# An antibody Fv against a mycobacterial cupredoxin-like domain

The target was the EfeO-type cupredoxin-like domain-containing protein of Mycolicibacterium psychrotolerans.

Target sequence: MNKSGSFWAAVCLVATAATACGWASTSGTAGADAATVTIASMHYGPPVTVPPGARIAVTNNDSVEHSVTSDAANAFTVDVDGNQQGAFTAPSAPGEYTFHCKYHPAMHGTLIVK

Starting heavy chain (HC) and light chain (LC), each numbered sequentially: VH: DVQLKQSGPGLVQPSQSLSITCTVSGFSLTDNRVHWVRQSPGKGLEWLGVIKEKGNTKYNAAFISRLTISKDNSKSQVFFKMNSLQANDTGIYYCGRESDTTAMDYWGQGTSVTVSS VL: DIQMTQTTSSLSASLGDRVTISCRASQDILNALNWYQQKPDGTVKLLIYYASKLASGVPSRFSGSGSGTDYSLTISNLEQEDIATYFCQQSFSSTYTFGGGTKLEIK

Structure prediction before any mutation:
Amino acid sequence: MNKSGSFWAAVCLVATAATACGWASTSGTAGADAATVTIASMHYGPPVTVPPGARIAVTNNDSVEHSVTSDAANAFTVDVDGNQQGAFTAPSAPGEYTFHCKYHPAMHGTLIVK
Amino acid sequence: DVQLKQSGPGLVQPSQSLSITCTVSGFSLTDNRVHWVRQSPGKGLEWLGVIKEKGNTKYNAAFISRLTISKDNSKSQVFFKMNSLQANDTGIYYCGRESDTTAMDYWGQGTSVTVSS
Amino acid sequence: DIQMTQTTSSLSASLGDRVTISCRASQDILNALNWYQQKPDGTVKLLIYYASKLASGVPSRFSGSGSGTDYSLTISNLEQEDIATYFCQQSFSSTYTFGGGTKLEIK
Repeated sequence: MNKSGSFWAAVCLVATAATACGWASTSGTAGADAATVTIASMHYGPPVTVPPGARIAVTNNDSVEHSVTSDAANAFTVDVDGNQQGAFTAPSAPGEYTFHCKYHPAMHGTLIVK
Repeated sequence: DVQLKQSGPGLVQPSQSLSITCTVSGFSLTDNRVHWVRQSPGKGLEWLGVIKEKGNTKYNAAFISRLTISKDNSKSQVFFKMNSLQANDTGIYYCGRESDTTAMDYWGQGTSVTVSS
Repeated sequence: DIQMTQTTSSLSASLGDRVTISCRASQDILNALNWYQQKPDGTVKLLIYYASKLASGVPSRFSGSGSGTDYSLTISNLEQEDIATYFCQQSFSSTYTFGGGTKLEIK
């Protein structure tokens, strides 16, 4: 289950969480990534839900570097340069994992592993 | 205990290259970033660049044409090379570790560099 | 680039004094602001990160404050060992920049 083409169907008209959190691809594409954390305007967007050990893409649409760094020590961290992409692996234990940016500590997000 | 120890020449001729080795202990270069900063007379501190955990670099745009930062993880060494030095490159050059909160929490002792005619 | 300005280049004070050193950023840096101490022998130490958090091993007479574009370092009860030059630095962007420094002398 690797990366593949982009079928971004707008399945939700105005619901920002549903449109922003749509990790299901339409057809023929990947699902190499169980979800994407999209960073824009100094925000991580709504919580993402993934299975244990899943690969999570990170898309940084800001011009400054950000990180996705778990608040719990050593659970995960990835640094992503401005206008670049990265990925990290979800923890193997189910749970709710909060995270922040190392460079901008007021930025907060949530990863749900179930 | 975290340490960064610097070596390299103190006197450099104009148009020559400056090479400094920063040897680290107490932390791994595979898990930590190392920055380079200089202090020139009258200018305070100037950030020069960083080498990241995976070996990729970012440079101050003013120096990118003549600066190379590299490392050897197994030797715990970071290498700084700057070409085409001129008199205004005289100053003190530091390496430093980036902490988990992004500040430079440990610095090398500094390498004093004089570019003489 | 984000410019960091320390308008006071040198400052003289007596032992036991409370001194405040100012730093201004050219834009909001959302508290991504660090303070460093450079001793006369050239050694540099981190004092404050995230504008107000005290670094490990730093005496509690040091404190940081501010937000937005305006930041301050305060030294209460000045001691002889505090003779140094103090620098602010932003880590908001990936191209770190430093203030010009404030040299503290004890008269």

All structures and effects described here were predicted by computation, not measured, and real binding may differ.

## The loops facing target K102 and D79

Step 1 introduced LC Y50K/S91G. Y50 had hydrogen-bonded to the backbone of target K102 and rested against P105, while S91 grazed target Y103. The pair was predicted to weaken binding greatly. K50 lost the hydrogen bond and hardly reached P105, and several HC contacts disappeared too. A flexible lysine probably replaced the flat ring poorly, although G91 may have contributed.

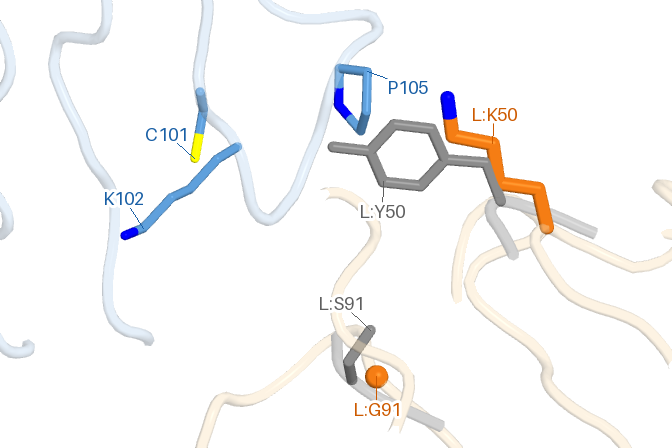
LC Y50K/S91G near target C101, K102 and P105, with old side chains gray, new ones orange and target residues blue. In every panel, a dashed line is a polar contact in that particular model; the text follows the consensus of the predictions, so the two can differ.

Step 2 combined HC R33Y/E53P with LC S94G. R33 had formed salt bridges with target E65 and D79 and a hydrogen bond with Y103. E53 lay near the like-charged target D79, and S94 brushed E65. These mutations were predicted to strengthen binding, and the variant became the reference, the design on which later steps were built. Y33 hydrogen-bonded to and packed against target D79 and K102, whereas P53 made no lasting contact and G94 only faint ones. HC K52 traded target D81 for D79, HC K58 paired with E65, and HC D100 with K102, while HC E98 lost its hydrogen bond to Y103. Better packing and relief of charge repulsion could both have helped.

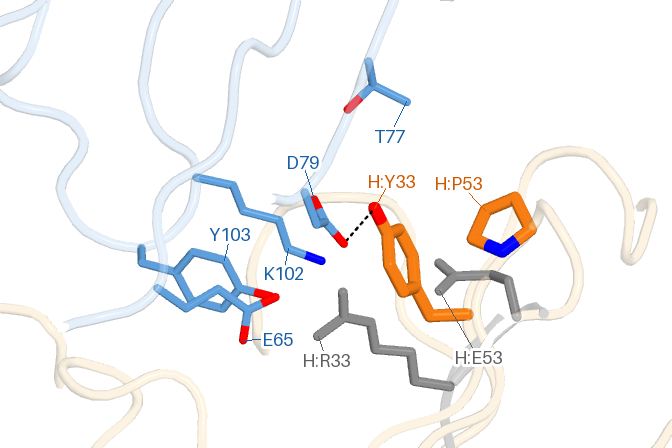
HC R33Y/E53P beside target E65, D79, K102 and Y103.

In step 3, HC Y33N replaced the ring lying against target D79 and K102, and LC Y96L altered a marginal contact with Y103. The prediction was weaker binding. N33 kept only the hydrogen bond to D79, L96 had no steady partner, and the HC D100 salt bridge was lost. Asparagine was probably too small to span the site.

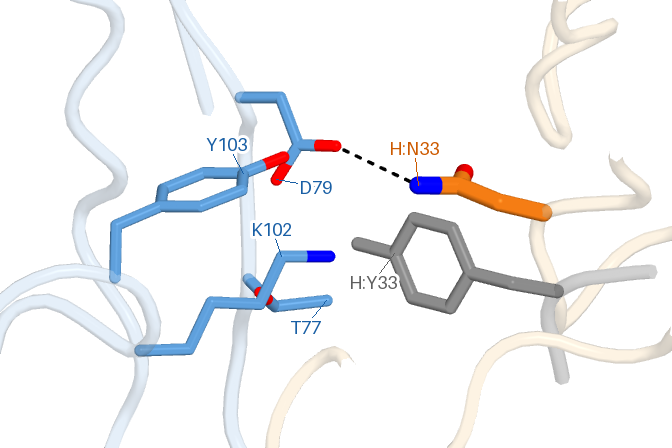
HC Y33N among target T77, D79, K102 and Y103.

## Charged contacts of the heavy chain

Step 4, HC K52S/D100G, removed the salt bridges from K52 to target E65 and D79 and from D100 to target K102. Binding was predicted to weaken sharply, and the reference was retained. No reliable binding orientation emerged. Lost charge pairing was a plausible cause, but the two mutations could not be judged separately.

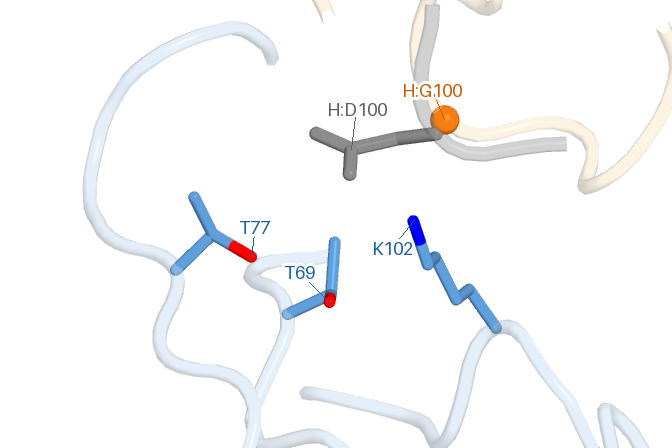
HC D100G, overlaid on the earlier pose, near target T69, T77 and K102.

Step 5 joined HC K52R to LC L30F/G94R. K52 had paired with target E65 and D79, L30 had skimmed M42, and G94 had skimmed E65 and Y103. A large loss of binding strength was predicted. R52 paired with target E65 and D81, and F30 just reached P105. R94 engaged E65 and Y103 but approached the positive K102, while HC K58 and D100 lost their salt bridges. The arginines seemed to displace existing charge pairs instead of adding to them.

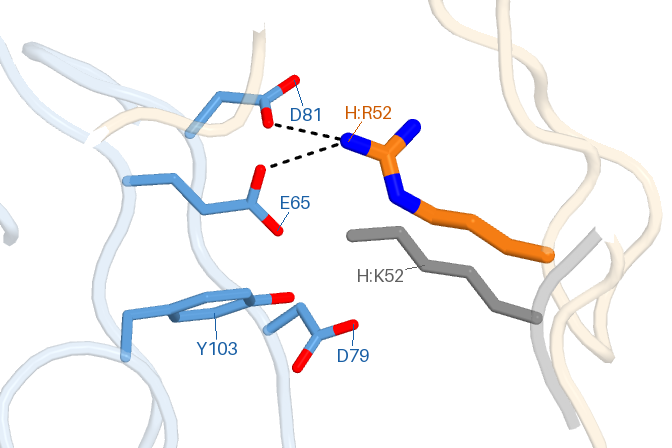
HC K52R with target E65, D79, D81 and Y103.

Step 6 made HC D31N/T101E and LC Y96N. D31 had no persistent contact, and T101 and Y96 lay at the edges of target K102 and Y103, respectively. The combination was predicted to weaken binding. None of the new residues held the target, and HC D100 and LC Y50 lost their salt bridge and packing, respectively, with K102. The effect was presumably indirect.

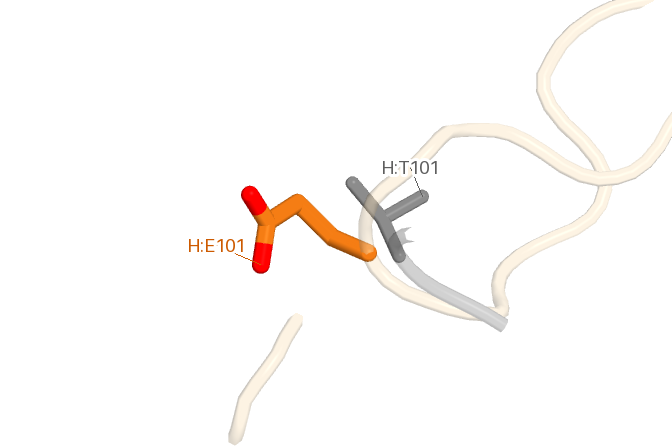
HC T101E, with no target residue near enough to be shown.

In step 7, HC D100Q gave up the salt bridge to target K102, and LC S93T enlarged a residue that grazed E65. This design was predicted to bind more strongly and became the new reference. Q100 hydrogen-bonded to target T77 and packed against it, while T93 lightly touched V64 and E65. The longer, neutral amide may have suited the threonine, with HC E98 available to balance K102, though T93 could share the credit.

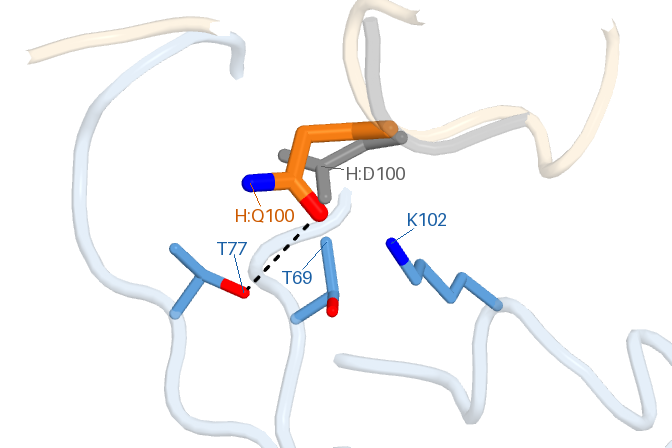
HC D100Q near target T69, T77 and K102.

Step 8 combined HC E98R with LC L30F/F92D. E98 had formed a salt bridge with target K102, and L30 had brushed M42. F92 had packed on target M42 and H104, its backbone hydrogen-bonding to H104. The mutations were predicted to weaken binding severely. The complex could not be modelled with confidence. Charge reversal beside K102 and an acid in place of a nonpolar ring were both likely liabilities.

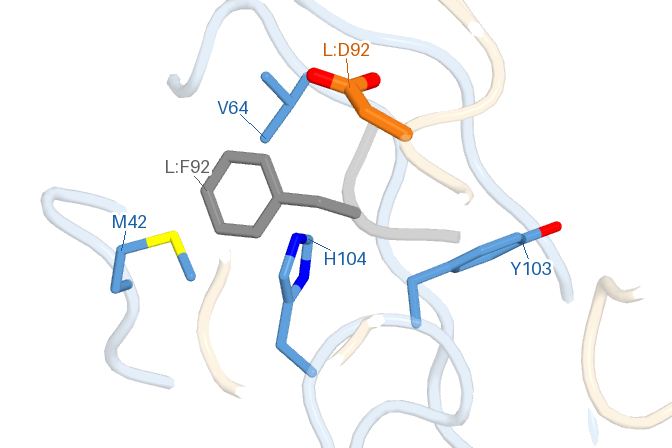
LC F92D beside target M42, V64, Y103 and H104.

Step 9 tested HC K58Y/Q100L with LC L30E. K58 had paired with target E65 and D81, Q100 had engaged T77, and L30 sat at the fringe of M42. Predicted binding was much weaker. Again no dependable pose was found. Tyrosine cannot form salt bridges and a leucine side chain cannot hydrogen-bond, so either loss might have mattered.

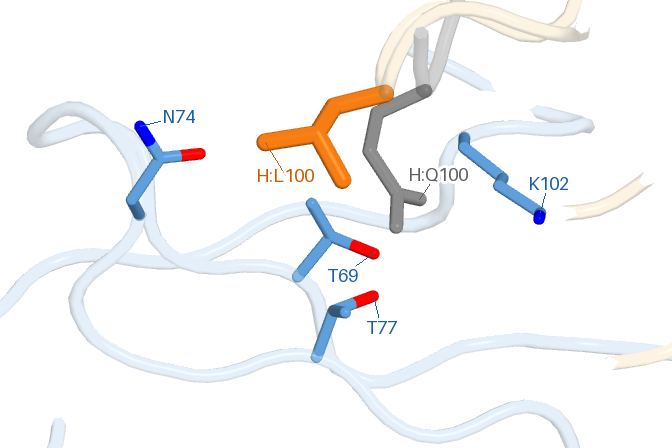
HC Q100L near target T69, N74, T77 and K102.

Step 10 restored the starting residues with HC Y33R and LC G94S, and added LC S91E. Y33 had spanned target D79 and K102, while S91 and G94 had grazed Y103, and G94 also E65. Together they were predicted to weaken binding substantially. The pose shifted: R33 regained target E65, D79 and Y103, S94 packed on E65, and E91 stayed marginal. HC K52 moved from D79 to D81, and HC K58 lost its salt bridges, suggesting that arginine competed with these lysines for the target's acids.

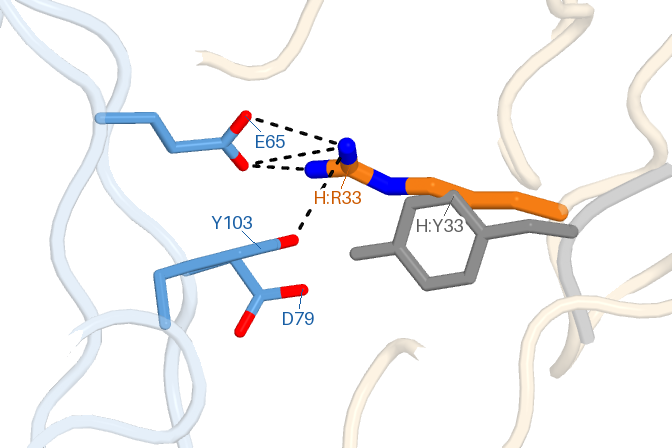
HC Y33R with target E65, D79 and Y103, the earlier binder overlaid on the new pose.

## The light chain along target M42 and K102 to P105

Step 11 brought together HC E98D and LC Y50V/T93D. E98 had paired with target K102, Y50 had bonded to the K102 backbone and covered K102 and P105, and T93 had skimmed V64 and E65. The result was a steep predicted weakening of binding. D98 preserved the salt bridge, but V50 kept only the P105 packing and D93 had no steady contact. The missing tyrosine was the likeliest explanation.

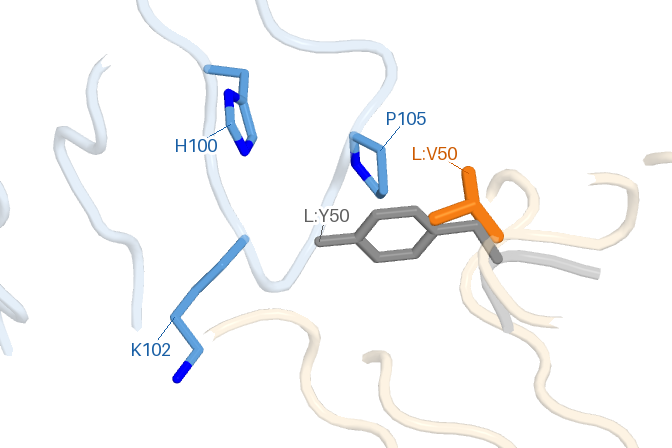
LC Y50V near target H100, K102 and P105.

Step 12, LC Y50R/S91R/F92M, replaced the rings on target K102/P105 and M42/H104, along with the serine bordering Y103. It was predicted to weaken binding markedly. The antibody adopted a different pose, with R50 on target N83, R91 on D81 and Q84, and M92 on G86. These new contacts probably reflected a loss of fit at the original site.

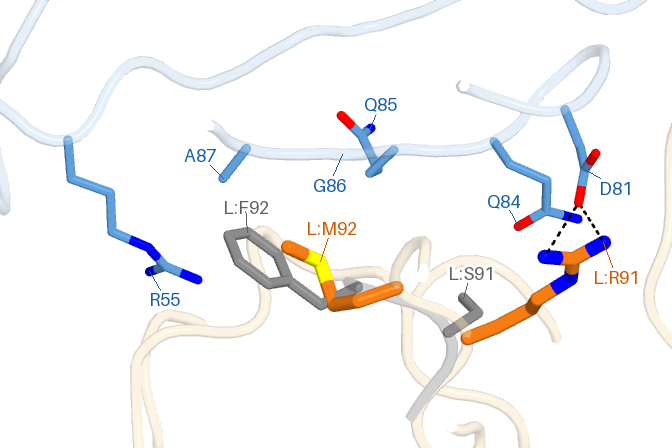
LC F92M/S91R near target D81, Q84 and G86, the earlier binder overlaid on the new pose.

In step 13, HC E98Q neutralized the partner of target K102. LC F92L/G94P changed the ring on target M42 and H104 and the glycine near E65 and Y103. Far weaker binding was predicted. With no trustworthy pose, the cause remained open: the lost charge, the lost ring or a loop stiffened by proline.

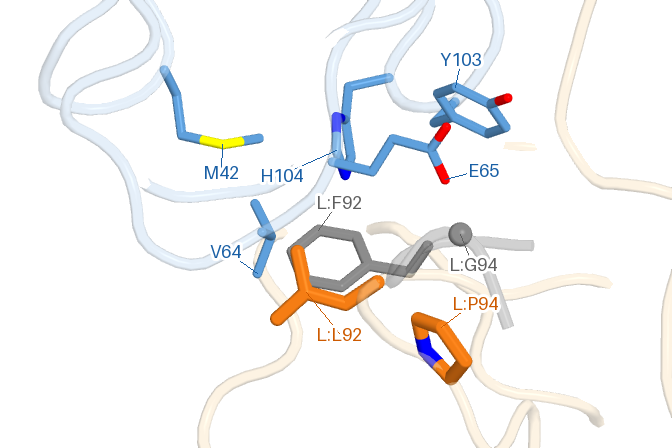
LC F92L/G94P beside target M42, E65, Y103 and H104.

Step 14 made LC S91V/T93K, at positions only lightly touching target Y103 and V64/E65, respectively. These mutations were predicted to weaken binding. V91 remained peripheral and K93 packed on target V64, so the contacts did not explain the decline.

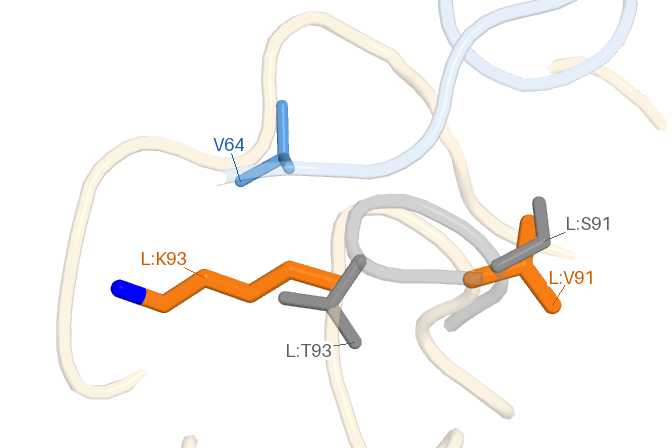
LC T93K/S91V with target V64.

Step 15, LC F92S/Y96L, exchanged the ring on target M42 and H104 and the tyrosine at the edge of Y103. Binding was predicted to weaken, leaving the reference in place. S92 kept the backbone hydrogen bond to H104, which needs no particular side chain, but lost the packing. L96 made no steady contact, LC T93 settled on target V64, and HC Q100 stopped packing on T77. Reduced nonpolar contact probably contributed.

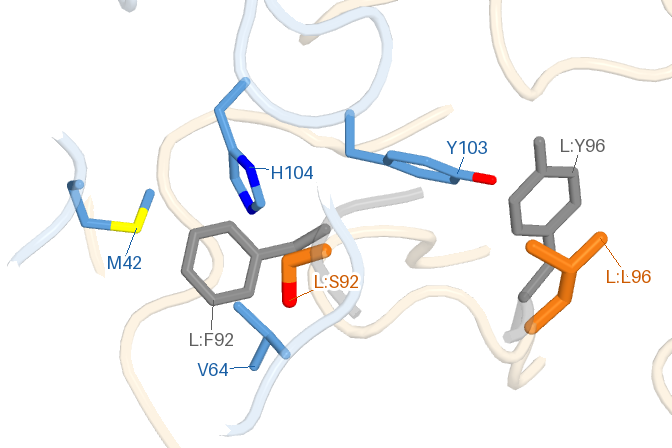
LC F92S/Y96L near target M42, V64, Y103 and H104.

Step 16 introduced LC Y50R/Y96R, where tyrosines had covered target K102 and P105 and brushed Y103. The pair was predicted to weaken binding considerably. No convincing complex formed in the model, perhaps because added positive charge suited the surroundings of K102 poorly.

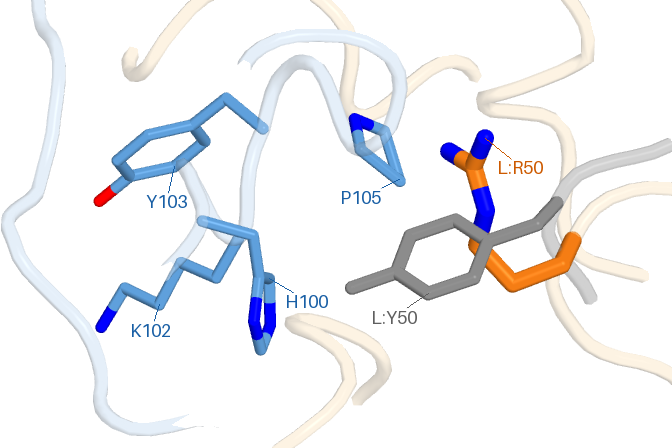
LC Y50R beside target H100, K102, Y103 and P105.

Step 17 combined HC Y33R with LC Y50R/Y96V, removing both tyrosines that packed on target K102 and the one bordering Y103. Predicted binding weakened greatly. R33 paired with target E65 and D79 but sat near the like-charged K102, R50 retained only P105, and V96 had no lasting partner. HC K52 again switched from D79 to D81. Target K102 appeared to prefer aromatic neighbors to cationic ones.

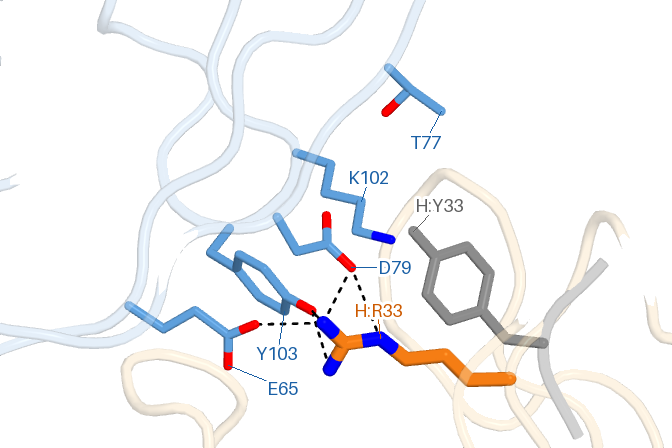
HC Y33R among target E65, D79, K102 and Y103.

Step 18, LC Y50G/S91T/F92L, changed the residues facing target K102/P105, Y103 and M42/H104, respectively. It was predicted to weaken binding by a wide margin. In a shifted pose, G50 lost steady contact, T91 stayed marginal, and L92 held H104 but not M42. Losing both rings probably left the LC poorly anchored.

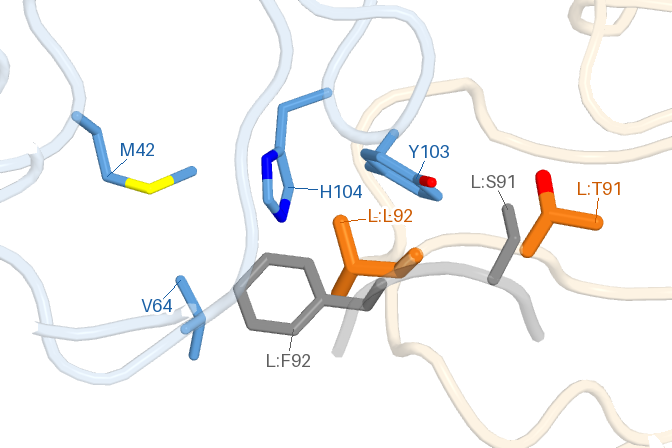
LC F92L/S91T near target M42, V64, Y103 and H104.

## The interface as a whole

The best design was the step 7 reference, carrying HC R33Y/E53P/D100Q and LC S93T/S94G. Its interface was modelled confidently, and it was predicted to bind far more strongly than the starting antibody.

Final sequences: VH: DVQLKQSGPGLVQPSQSLSITCTVSGFSLTDNYVHWVRQSPGKGLEWLGVIKPKGNTKYNAAFISRLTISKDNSKSQVFFKMNSLQANDTGIYYCGRESQTTAMDYWGQGTSVTVSS VL: DIQMTQTTSSLSASLGDRVTISCRASQDILNALNWYQQKPDGTVKLLIYYASKLASGVPSRFSGSGSGTDYSLTISNLEQEDIATYFCQQSFTGTYTFGGGTKLEIK

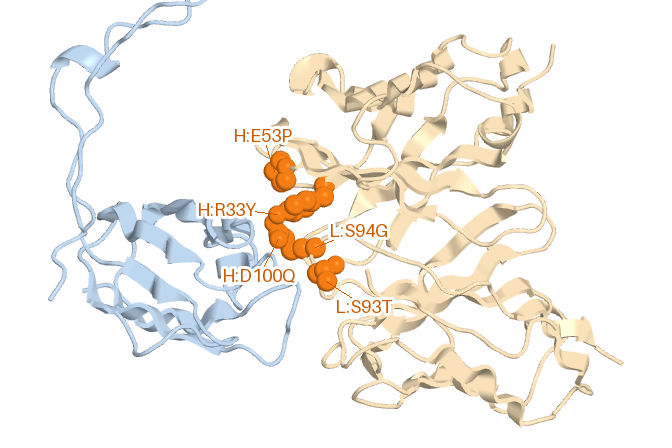
The final complex, with the target pale blue, the antibody pale orange and side chains that differ from the start as orange spheres.

Because mutations always came in groups, preferences at single positions remained inferences. The predictions favored surrounding target K102 with tyrosines at HC 33 and LC 50, an acid at HC 98 and threonine at HC 102, which also packed on target Y103. The tyrosines supplied both flat surfaces and hydrogen bonds, extending to target D79 and P105. Lysines at HC 52 and 58 suited the acidic patch of target E65, D79 and D81. Glutamine at HC 100 suited target T77, and phenylalanine at LC 92 covered target M42 and H104.

The predictions disfavored shrinking these three aromatic side chains, stripping the charges from HC 52, 58 or 98, and placing an acid at HC 53 near target D79. They also argued against arginine at HC 33 or LC 50, 94 or 96, where extra positive charge risked repelling target K102 or displacing existing salt bridges.